Binder design against an AfsR/SARP family transcriptional regulator

The binder covers a mostly helical surface of an AfsR/SARP family transcriptional regulator from Micromonospora echinofusca. Leucine, valine and isoleucine offer nonpolar footing there, among arginine, glutamine, histidine and glutamate side chains. All structures and outcomes here are computed predictions, not laboratory measurements.

Target sequence: MEDRLEAELACGRHREITPELEILTATEPLRERLCHQFMLALYRSGRQVDALRVYRRTREALIDGLGLEPGRSLQELQHRILEHDTKIQVPALVG

Starting design, an 87-residue minibinder: RRRRFRRALRRLRRYRFSDFPEEDREAFREYVDIVDAGREPSPEVTNNGEYALYRLMYLANGGEYADIESSDDLREIYDAVRRLYND

The predicted pose of the binder on its target:
């Protein structure tokens, strides 16, 4: 299942699989690979705020259910979304 | 409890609006211009403005996520950025 969804993402079918990913992640909120795929599909669909909400919901579920923070892959995707996958530099603080 | 969020918000307040990326400034300005004119922004304009708030908090804090947990948190960020915008 997750391998098929990964292949569909690689083929640019992010809009087509988004409804399926919404159901799957609601059913199994602790499966980080599914959540990563959903966030990526949402991001590629121009729904960046929704992708950030998925990250927060998943983090809350992992902490509440397992006492764990999200894995590195999921955290890196969240950072890439916030960086807008561009090289926008953080403004320097004035001392 | 919310020590990370408060620290992040304090750091955001030390910026000038002109310090922020042009894309984020434009998204925020478009939202504010519509609301100040007494109109309701489209869902797209609202989403772009909200995304800008997330990004500005992240960028002002050295690329660290500040645990934005609620609409109240977003409201506080909005008020802070609005204050910078009006300066």
């Amino acid at each position: 299942m997750e391998d098929r969804l990964e292949a569909e993402l690689a083929c640019g079918r992010h809009r087509e699989i988004t409804p399926e990913l919404e159901i799957l992640t609601a059913t199994e909120p602790l499966r980080e690979r599914l959540c990563h795929q959903f966030m990526l599909a949402l991001y590629r669909s121009g729904r960046q705020v929704d992708a950030l909400r998925v990250y927060r919901r998943t983090r809350e579920a992992l902490i509440d259910g397992l006492g764990l923070e999200p894995g590195r892959s999921l955290q890196e995707l969240q950072h890439r979304i916030l960086e807008h996958d561009t090289k926008i530099q953080v403004p320097a603080l004035v001392g | 409890r919310r020590r990370r969020f408060r620290r992040a918000l304090r750091r955001l307040r030390r910026y000038r609006f002109s310090d922020f990326p042009e894309e984020d400034r434009e998204a925020f300005r478009e939202y504010v211009d519509i609301v100040d004119a007494g109109r309701e922004p489209s869902p797209e304009v609202t989403n772009n403005g909200e995304y800008a708030l997330y990004r500005l908090m992240y960028l002002a804090n050295g690329g660290e996520y500040a645990d934005i947990e609620s609409s109240d948190d977003l409201r506080e960020i909005y008020d802070a950025v609005r204050r910078l915008y009006n300066d």

The binder meets this surface mainly through its third helix, which carries Glu50, Tyr51, Tyr54, Arg55 and Tyr58, and through Tyr65 and Glu69 in the following loop. Each round makes replacements in the working design, meaning the best binder so far.

Round 1 makes Arg14Ala, Asn47His and Tyr58Leu. Arg14, in the first helix, has no stable contact, and Asn47, in the third, grazes target Val49. Tyr58 rests on target Leu82 and Glu83 and hydrogen-bonds to the latter. Predicted affinity falls sharply, and no reliable complex emerges. Leucine lacks tyrosine's ring and hydroxyl, a plausible cause, though the other replacements may contribute.

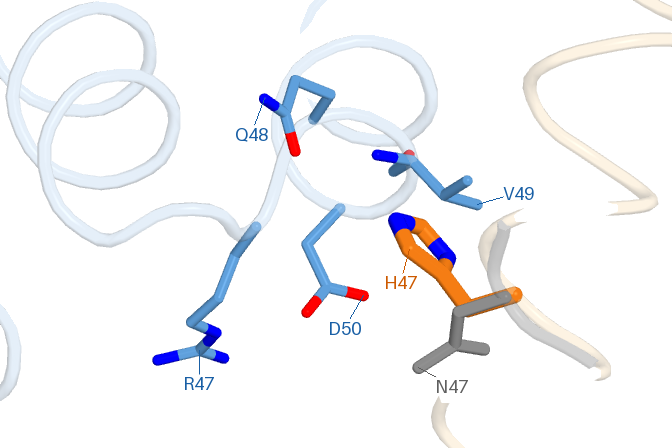
Asn47His near target Arg47, Gln48 and Val49, with the old side chain gray, the new one orange and target residues blue. The close-ups each come from a single predicted structure, whose polar contacts are dashed; the text counts only contacts that most of the models share.

Round 2 combines Arg14Glu, Pro21Leu and Glu23His. Of the original residues, only Glu23, in the second helix, reaches the target, brushing its His84. The set is predicted to be neutral and is not kept. His23 brushes the same residue and the other two stay unengaged, while binder Glu50 loses its packing against target Val49. These peripheral positions appear tolerant.

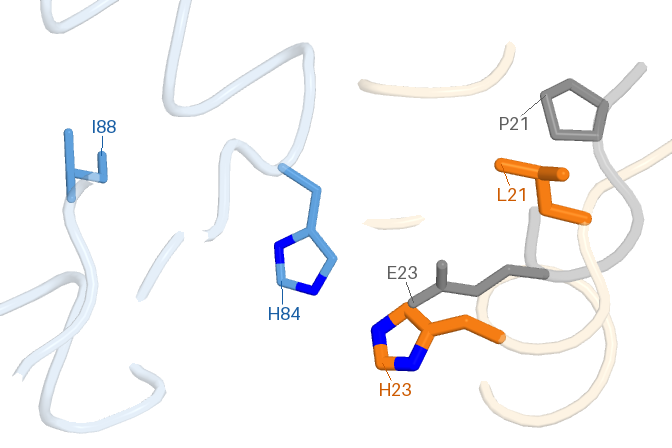
Glu23His and Pro21Leu, with target His84 and Ile88.

Round 3 tries Tyr51Trp, Tyr58Arg and Tyr65Phe. Tyr51 lies against target Gln48 and His84, hydrogen-bonding to that histidine and to the backbone of target Ile81. Tyr58 covers target Leu82 and Glu83, and Tyr65 covers target Gln78 and Leu82. The result is a large predicted loss, with no dependable placement of the binder. Changing three interface tyrosines probably disturbs both packing and hydrogen bonding, but their shares cannot be separated.

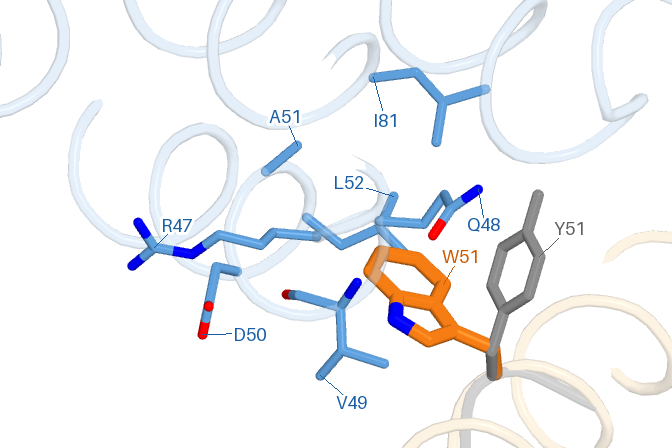
Tyr51Trp, with target Gln48, Val49, Leu52 and Ile81.

Round 4 pairs Asn47Val with Ile68Phe. Asn47 skims target Val49, and the loop residue Ile68 skims target Arg56. Predicted affinity decreases steeply, and the binding arrangement becomes uncertain. Such light contacts do not readily explain this. Valine may lack a useful polar group, or phenylalanine may crowd the loop.

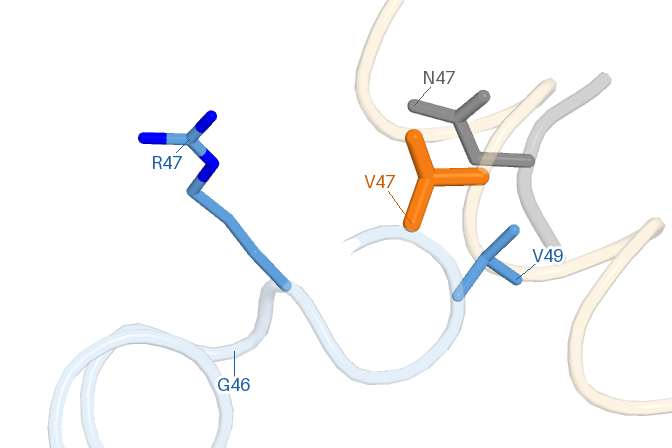
Asn47Val, with target Gly46, Arg47 and Val49.

Round 5 introduces Tyr51Val and Tyr58Arg, replacing the ring that engages target Gln48, Ile81 and His84 and the ring over target Leu82 and Glu83. The pair is predicted to weaken binding greatly, leaving no credible pose. Valine is probably too short to fill the tyrosine's place, and arginine, although opposite in charge to target Glu83, does not rescue the pair.

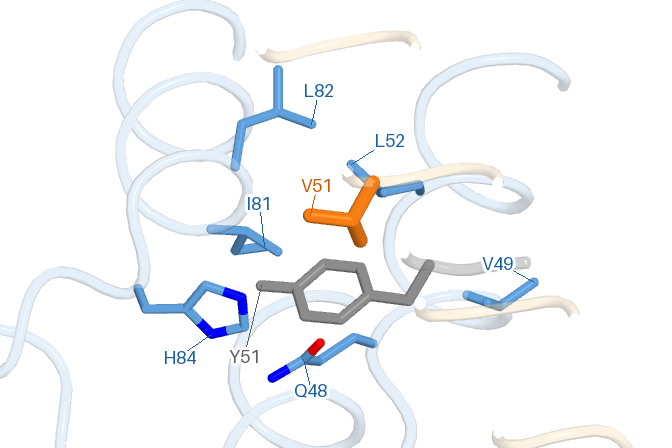
Tyr51Val, with target Gln48, Leu52, Ile81 and His84.

Round 6 makes Phe20Met, at a loop position with no lasting target contact, and Tyr51Met, where tyrosine bonds to target Ile81 and His84. Predicted affinity falls far, and the new contacts cannot be assigned. Methionine is hydrophobic but lacks the flat ring and hydroxyl, which may be what this site needs. Losing Phe20 could also affect the binder's own fold.

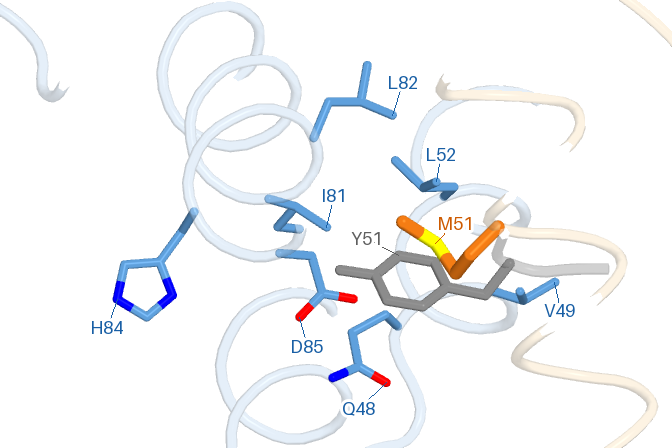
Tyr51Met, with target Gln48, Leu52, Ile81 and His84.

Round 7 brings Tyr51His, Leu59Ile and Gly63Gln. Tyr51 sits among target Gln48, Ile81 and His84, whereas Leu59 in the third helix and Gly63 in the loop make no regular contact. The combination is predicted to be strongly deleterious and yields no convincing complex. Histidine is aromatic and can hydrogen-bond, but may not reach as far as tyrosine's hydroxyl. Replacing glycine could also strain the loop.

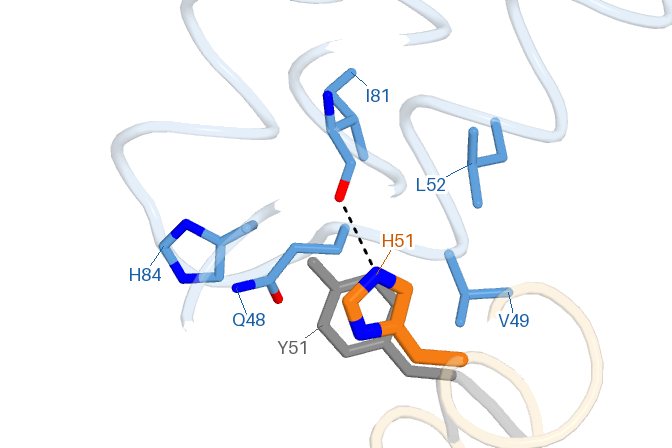
Tyr51His, with target Gln48, Leu52, Ile81 and His84.

Round 8 tests Leu59Met and Tyr65Arg. Leu59 has no settled partner, while Tyr65 leans on target Gln78 and Leu82. A large predicted loss follows, with the binder's position unresolved. One possible reason is that a positive charge suits this loop poorly, since the loop passes target Arg56.

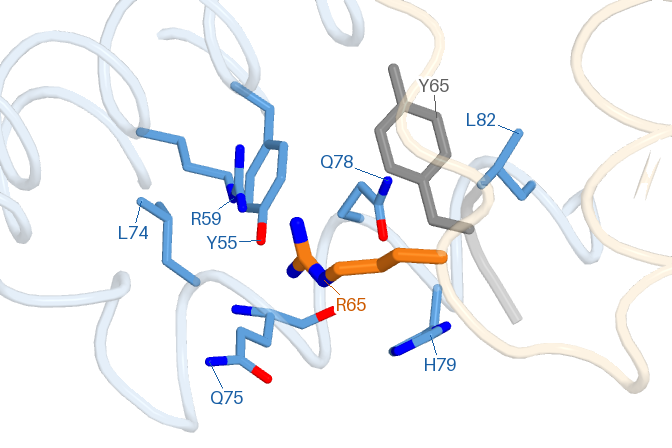
Tyr65Arg, with target Arg59, Gln78 and Leu82.

Round 9 makes Arg55Asn and Glu69Lys. Arg55 lies against target Leu82 and hydrogen-bonds to its backbone, and Glu69 uses its own backbone to bond to target Arg56. Predicted affinity decreases greatly, and no trustworthy pose remains. Asparagine probably cannot match arginine's reach. Lysine keeps the backbone atoms but reverses the charge near a target arginine, so either replacement could be responsible.

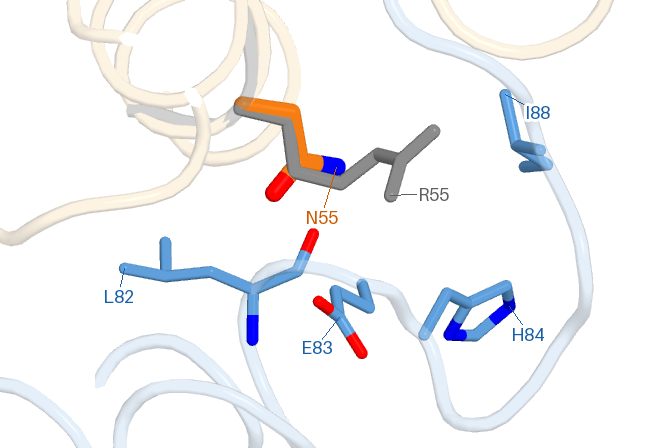
Arg55Asn, with target Leu82, Glu83 and His84.

Round 10 applies Arg55Leu and Tyr58Leu. Both original residues touch target Leu82, with Arg55 bonding to its backbone and Tyr58 to target Glu83. The pair is predicted to weaken binding severely, and the interface is left undefined. Leucines cannot make those side-chain hydrogen bonds, which suggests that hydrophobicity alone is insufficient here.

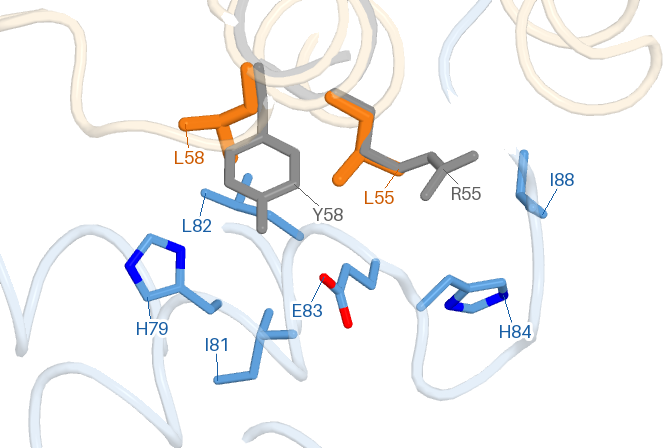
Tyr58Leu and Arg55Leu, with target His79, Leu82 and Glu83.

Round 11 combines Arg55Gly and Leu59Val, of which only Arg55 has a steady partner, target Leu82. Predicted affinity falls steeply, with no clear docking arrangement. Glycine removes the contacting side chain, and both new residues favor helices less than the old ones, so the third helix itself may suffer.

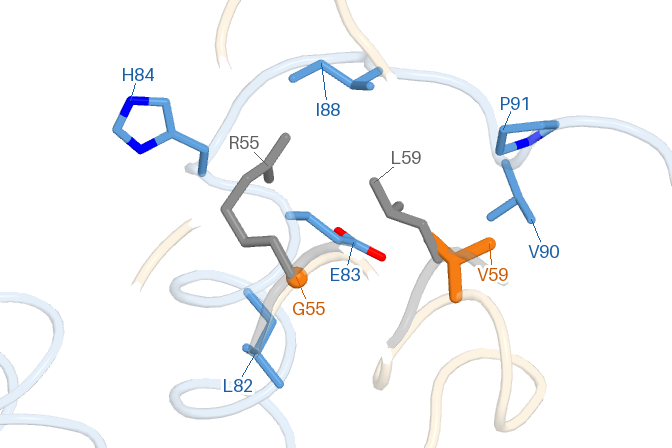
Arg55Gly and Leu59Val, with target Leu82, Glu83, His84 and Ile88.

Round 12 changes the loop with Tyr65Asn and Glu69Arg. Tyr65 rests on target Gln78 and Leu82, and the Glu69 backbone bonds to target Arg56. The predicted loss is large and no pose is dependable, so the starting sequence remains the working design. As in round 9, position 69 turns positive and may repel target Arg56, though neither round isolates that effect.

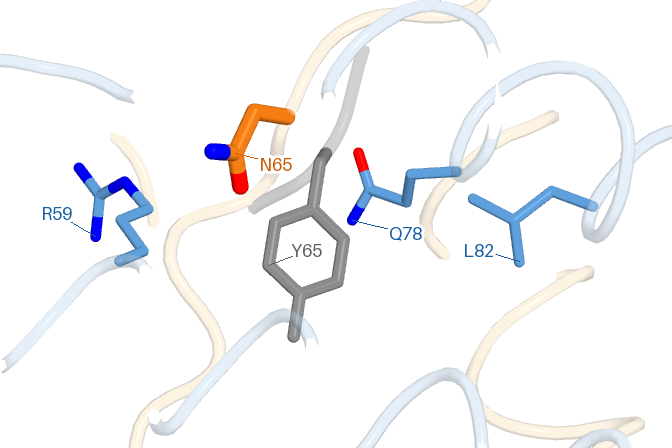
Tyr65Asn, with target Arg59, Gln78 and Leu82.

Round 13 pairs Glu50Gln with Tyr65Asp. Glu50 sits against target Val49 and forms a salt bridge with target Arg53, while Tyr65 covers target Gln78 and Leu82. Predicted affinity rises, and both replacements enter the working design. The binder shifts: Gln50 only grazes target Val49 and Arg53, and Asp65 hydrogen-bonds to target Gln78. A small acidic residue may suit a loop running near target Arg56, but the gain belongs to the pair.

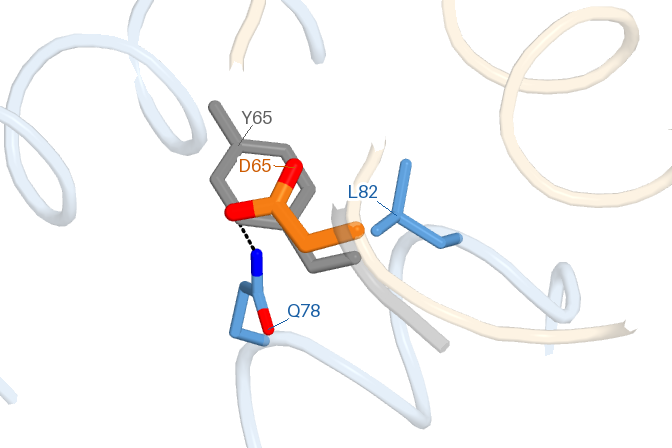
Tyr65Asp, with target Gln78 and Leu82.

Round 14 makes Gln50Tyr and Arg55Leu. Gln50 lightly contacts target Val49 and Arg53, and Arg55 still lies on target Leu82 and bonds to its backbone. Against the new working design, predicted affinity decreases sharply, with no reliable complex. The result fits a need for arginine's length and polar tip, although a bulky ring at position 50 may also interfere.

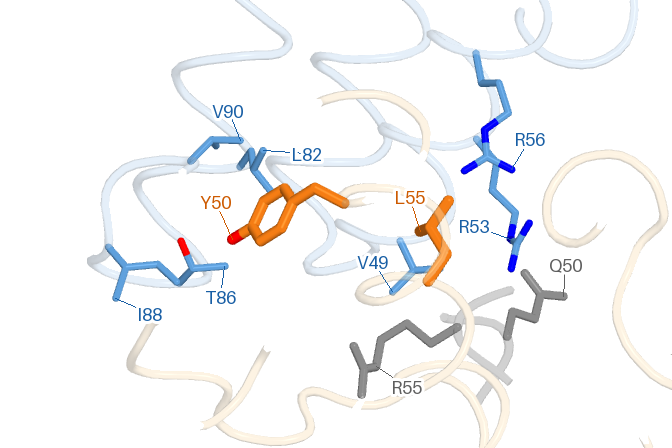
Arg55Leu and Gln50Tyr, with target Val49, Arg53, Leu82 and Thr86.

Round 15 introduces Arg1Ser at the binder's amino terminus and Ala80Val and Asn86Arg in its fourth helix. None of the old residues holds a target contact. The set is predicted to strengthen binding, and all three are carried forward. The new residues make no steady contact either, so direct interactions do not explain the gain. An indirect effect on the fold or its seating is possible.

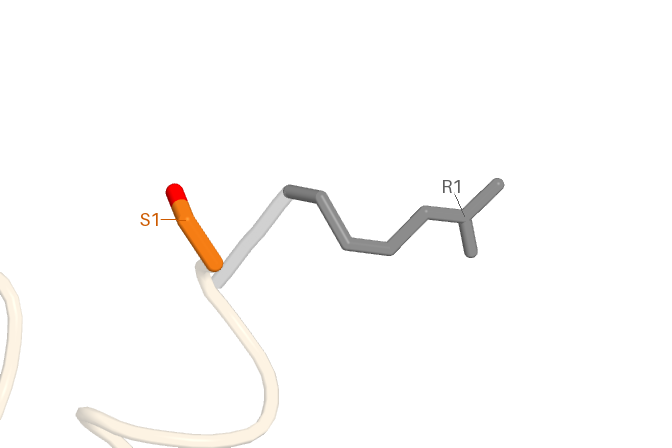
Arg1Ser, with no target residue near enough to be drawn.

Round 16 tries Leu59Ile and Asp65Trp. In the current working design, Leu59 rests on target Thr86, and Asp65 forms a salt bridge with target Arg56 as well as its hydrogen bond to target Gln78. Predicted affinity falls, and the pair is dropped. The binder moves, Ile59 loses the contact, and Trp65 lies on target Gln78 and Leu82. Binder Glu23 and Tyr51 gain hydrogen bonds to target His84, against which Tyr51 also packs. These additions apparently fail to repay what is lost at positions 59 and 65.

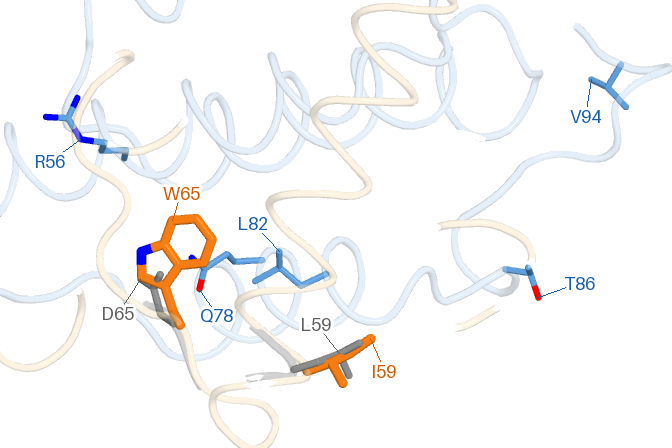
Asp65Trp and Leu59Ile, with target Arg56, Gln78, Leu82 and Thr86.

Round 17 makes Glu26Ala in the second helix and Asp79Glu in the fourth, both at positions without a regular target partner. Predicted affinity is essentially unchanged, and the working design stands. Neither new residue engages the target, which probably explains the tolerance.

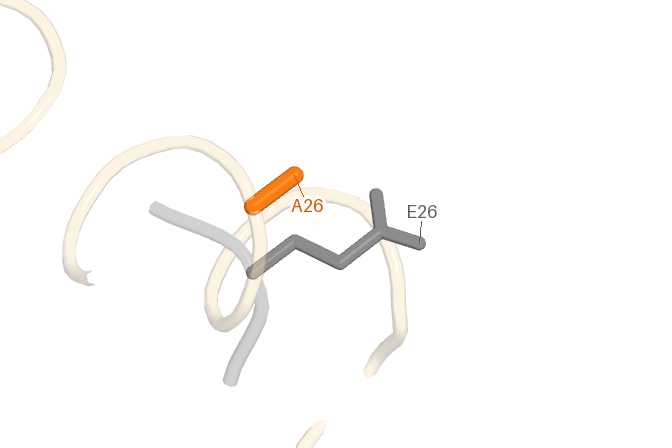
Glu26Ala, with no target residue near enough to be drawn.

The best design overall comes from round 15. It carries Arg1Ser, Glu50Gln, Tyr65Asp, Ala80Val and Asn86Arg, and shows a large predicted gain over the start, with a confidently modelled interface.

Final sequence: SRRRFRRALRRLRRYRFSDFPEEDREAFREYVDIVDAGREPSPEVTNNGQYALYRLMYLANGGEDADIESSDDLREIYDVVRRLYRD

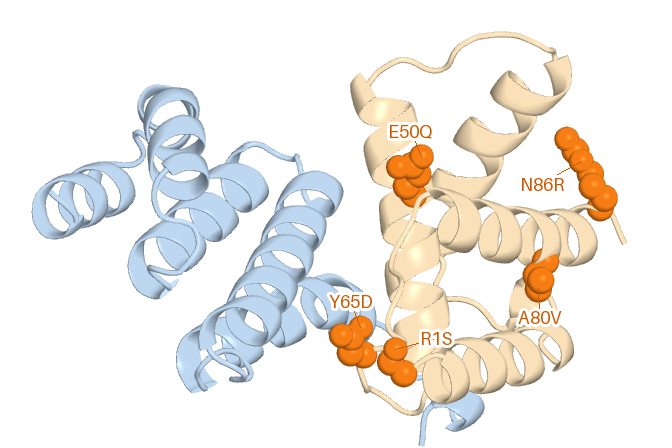
The whole final complex, with the target pale blue, the binder pale orange and side chains that differ from the start as orange spheres.

The predictions favor a binder helix whose side chains combine packing with polar groups. In the final model, Tyr51 fits against target Gln48, Leu52 and Ile81 and bonds to the backbone of the last. Arg55 stretches along target Leu82, Asp85 and Thr86, and Tyr58 covers target Leu82 and Glu83 while bonding to target His79 and Glu83. Every round that replaces any of these three gives a large predicted loss, although none changes one alone. Tyr54, which is never varied, and Leu59 add packing against target Leu52 and Thr86 respectively.

Around that core, the predictions favor amides on the helix and acids in the loop. Asn47 hydrogen-bonds to the target backbone at Gly46, Gln48 and Val49, and Gln50 bonds to target Arg53. Asp65 and Asp67 form salt bridges with target Arg56, and Asp65 also bonds to target Gln78. Farther out, binder Tyr15 and Asp19 rest on target Leu93, while Glu23 lies against target Asp85 despite their like charges.

With the caution that every replacement is tested in company, the predictions argue against exchanging the tyrosines at binder positions 51 and 58, shortening Arg55, giving up the amide at 47, or placing positive charge at 65 or 69. At position 65, they lean toward a small acid over a large aromatic ring.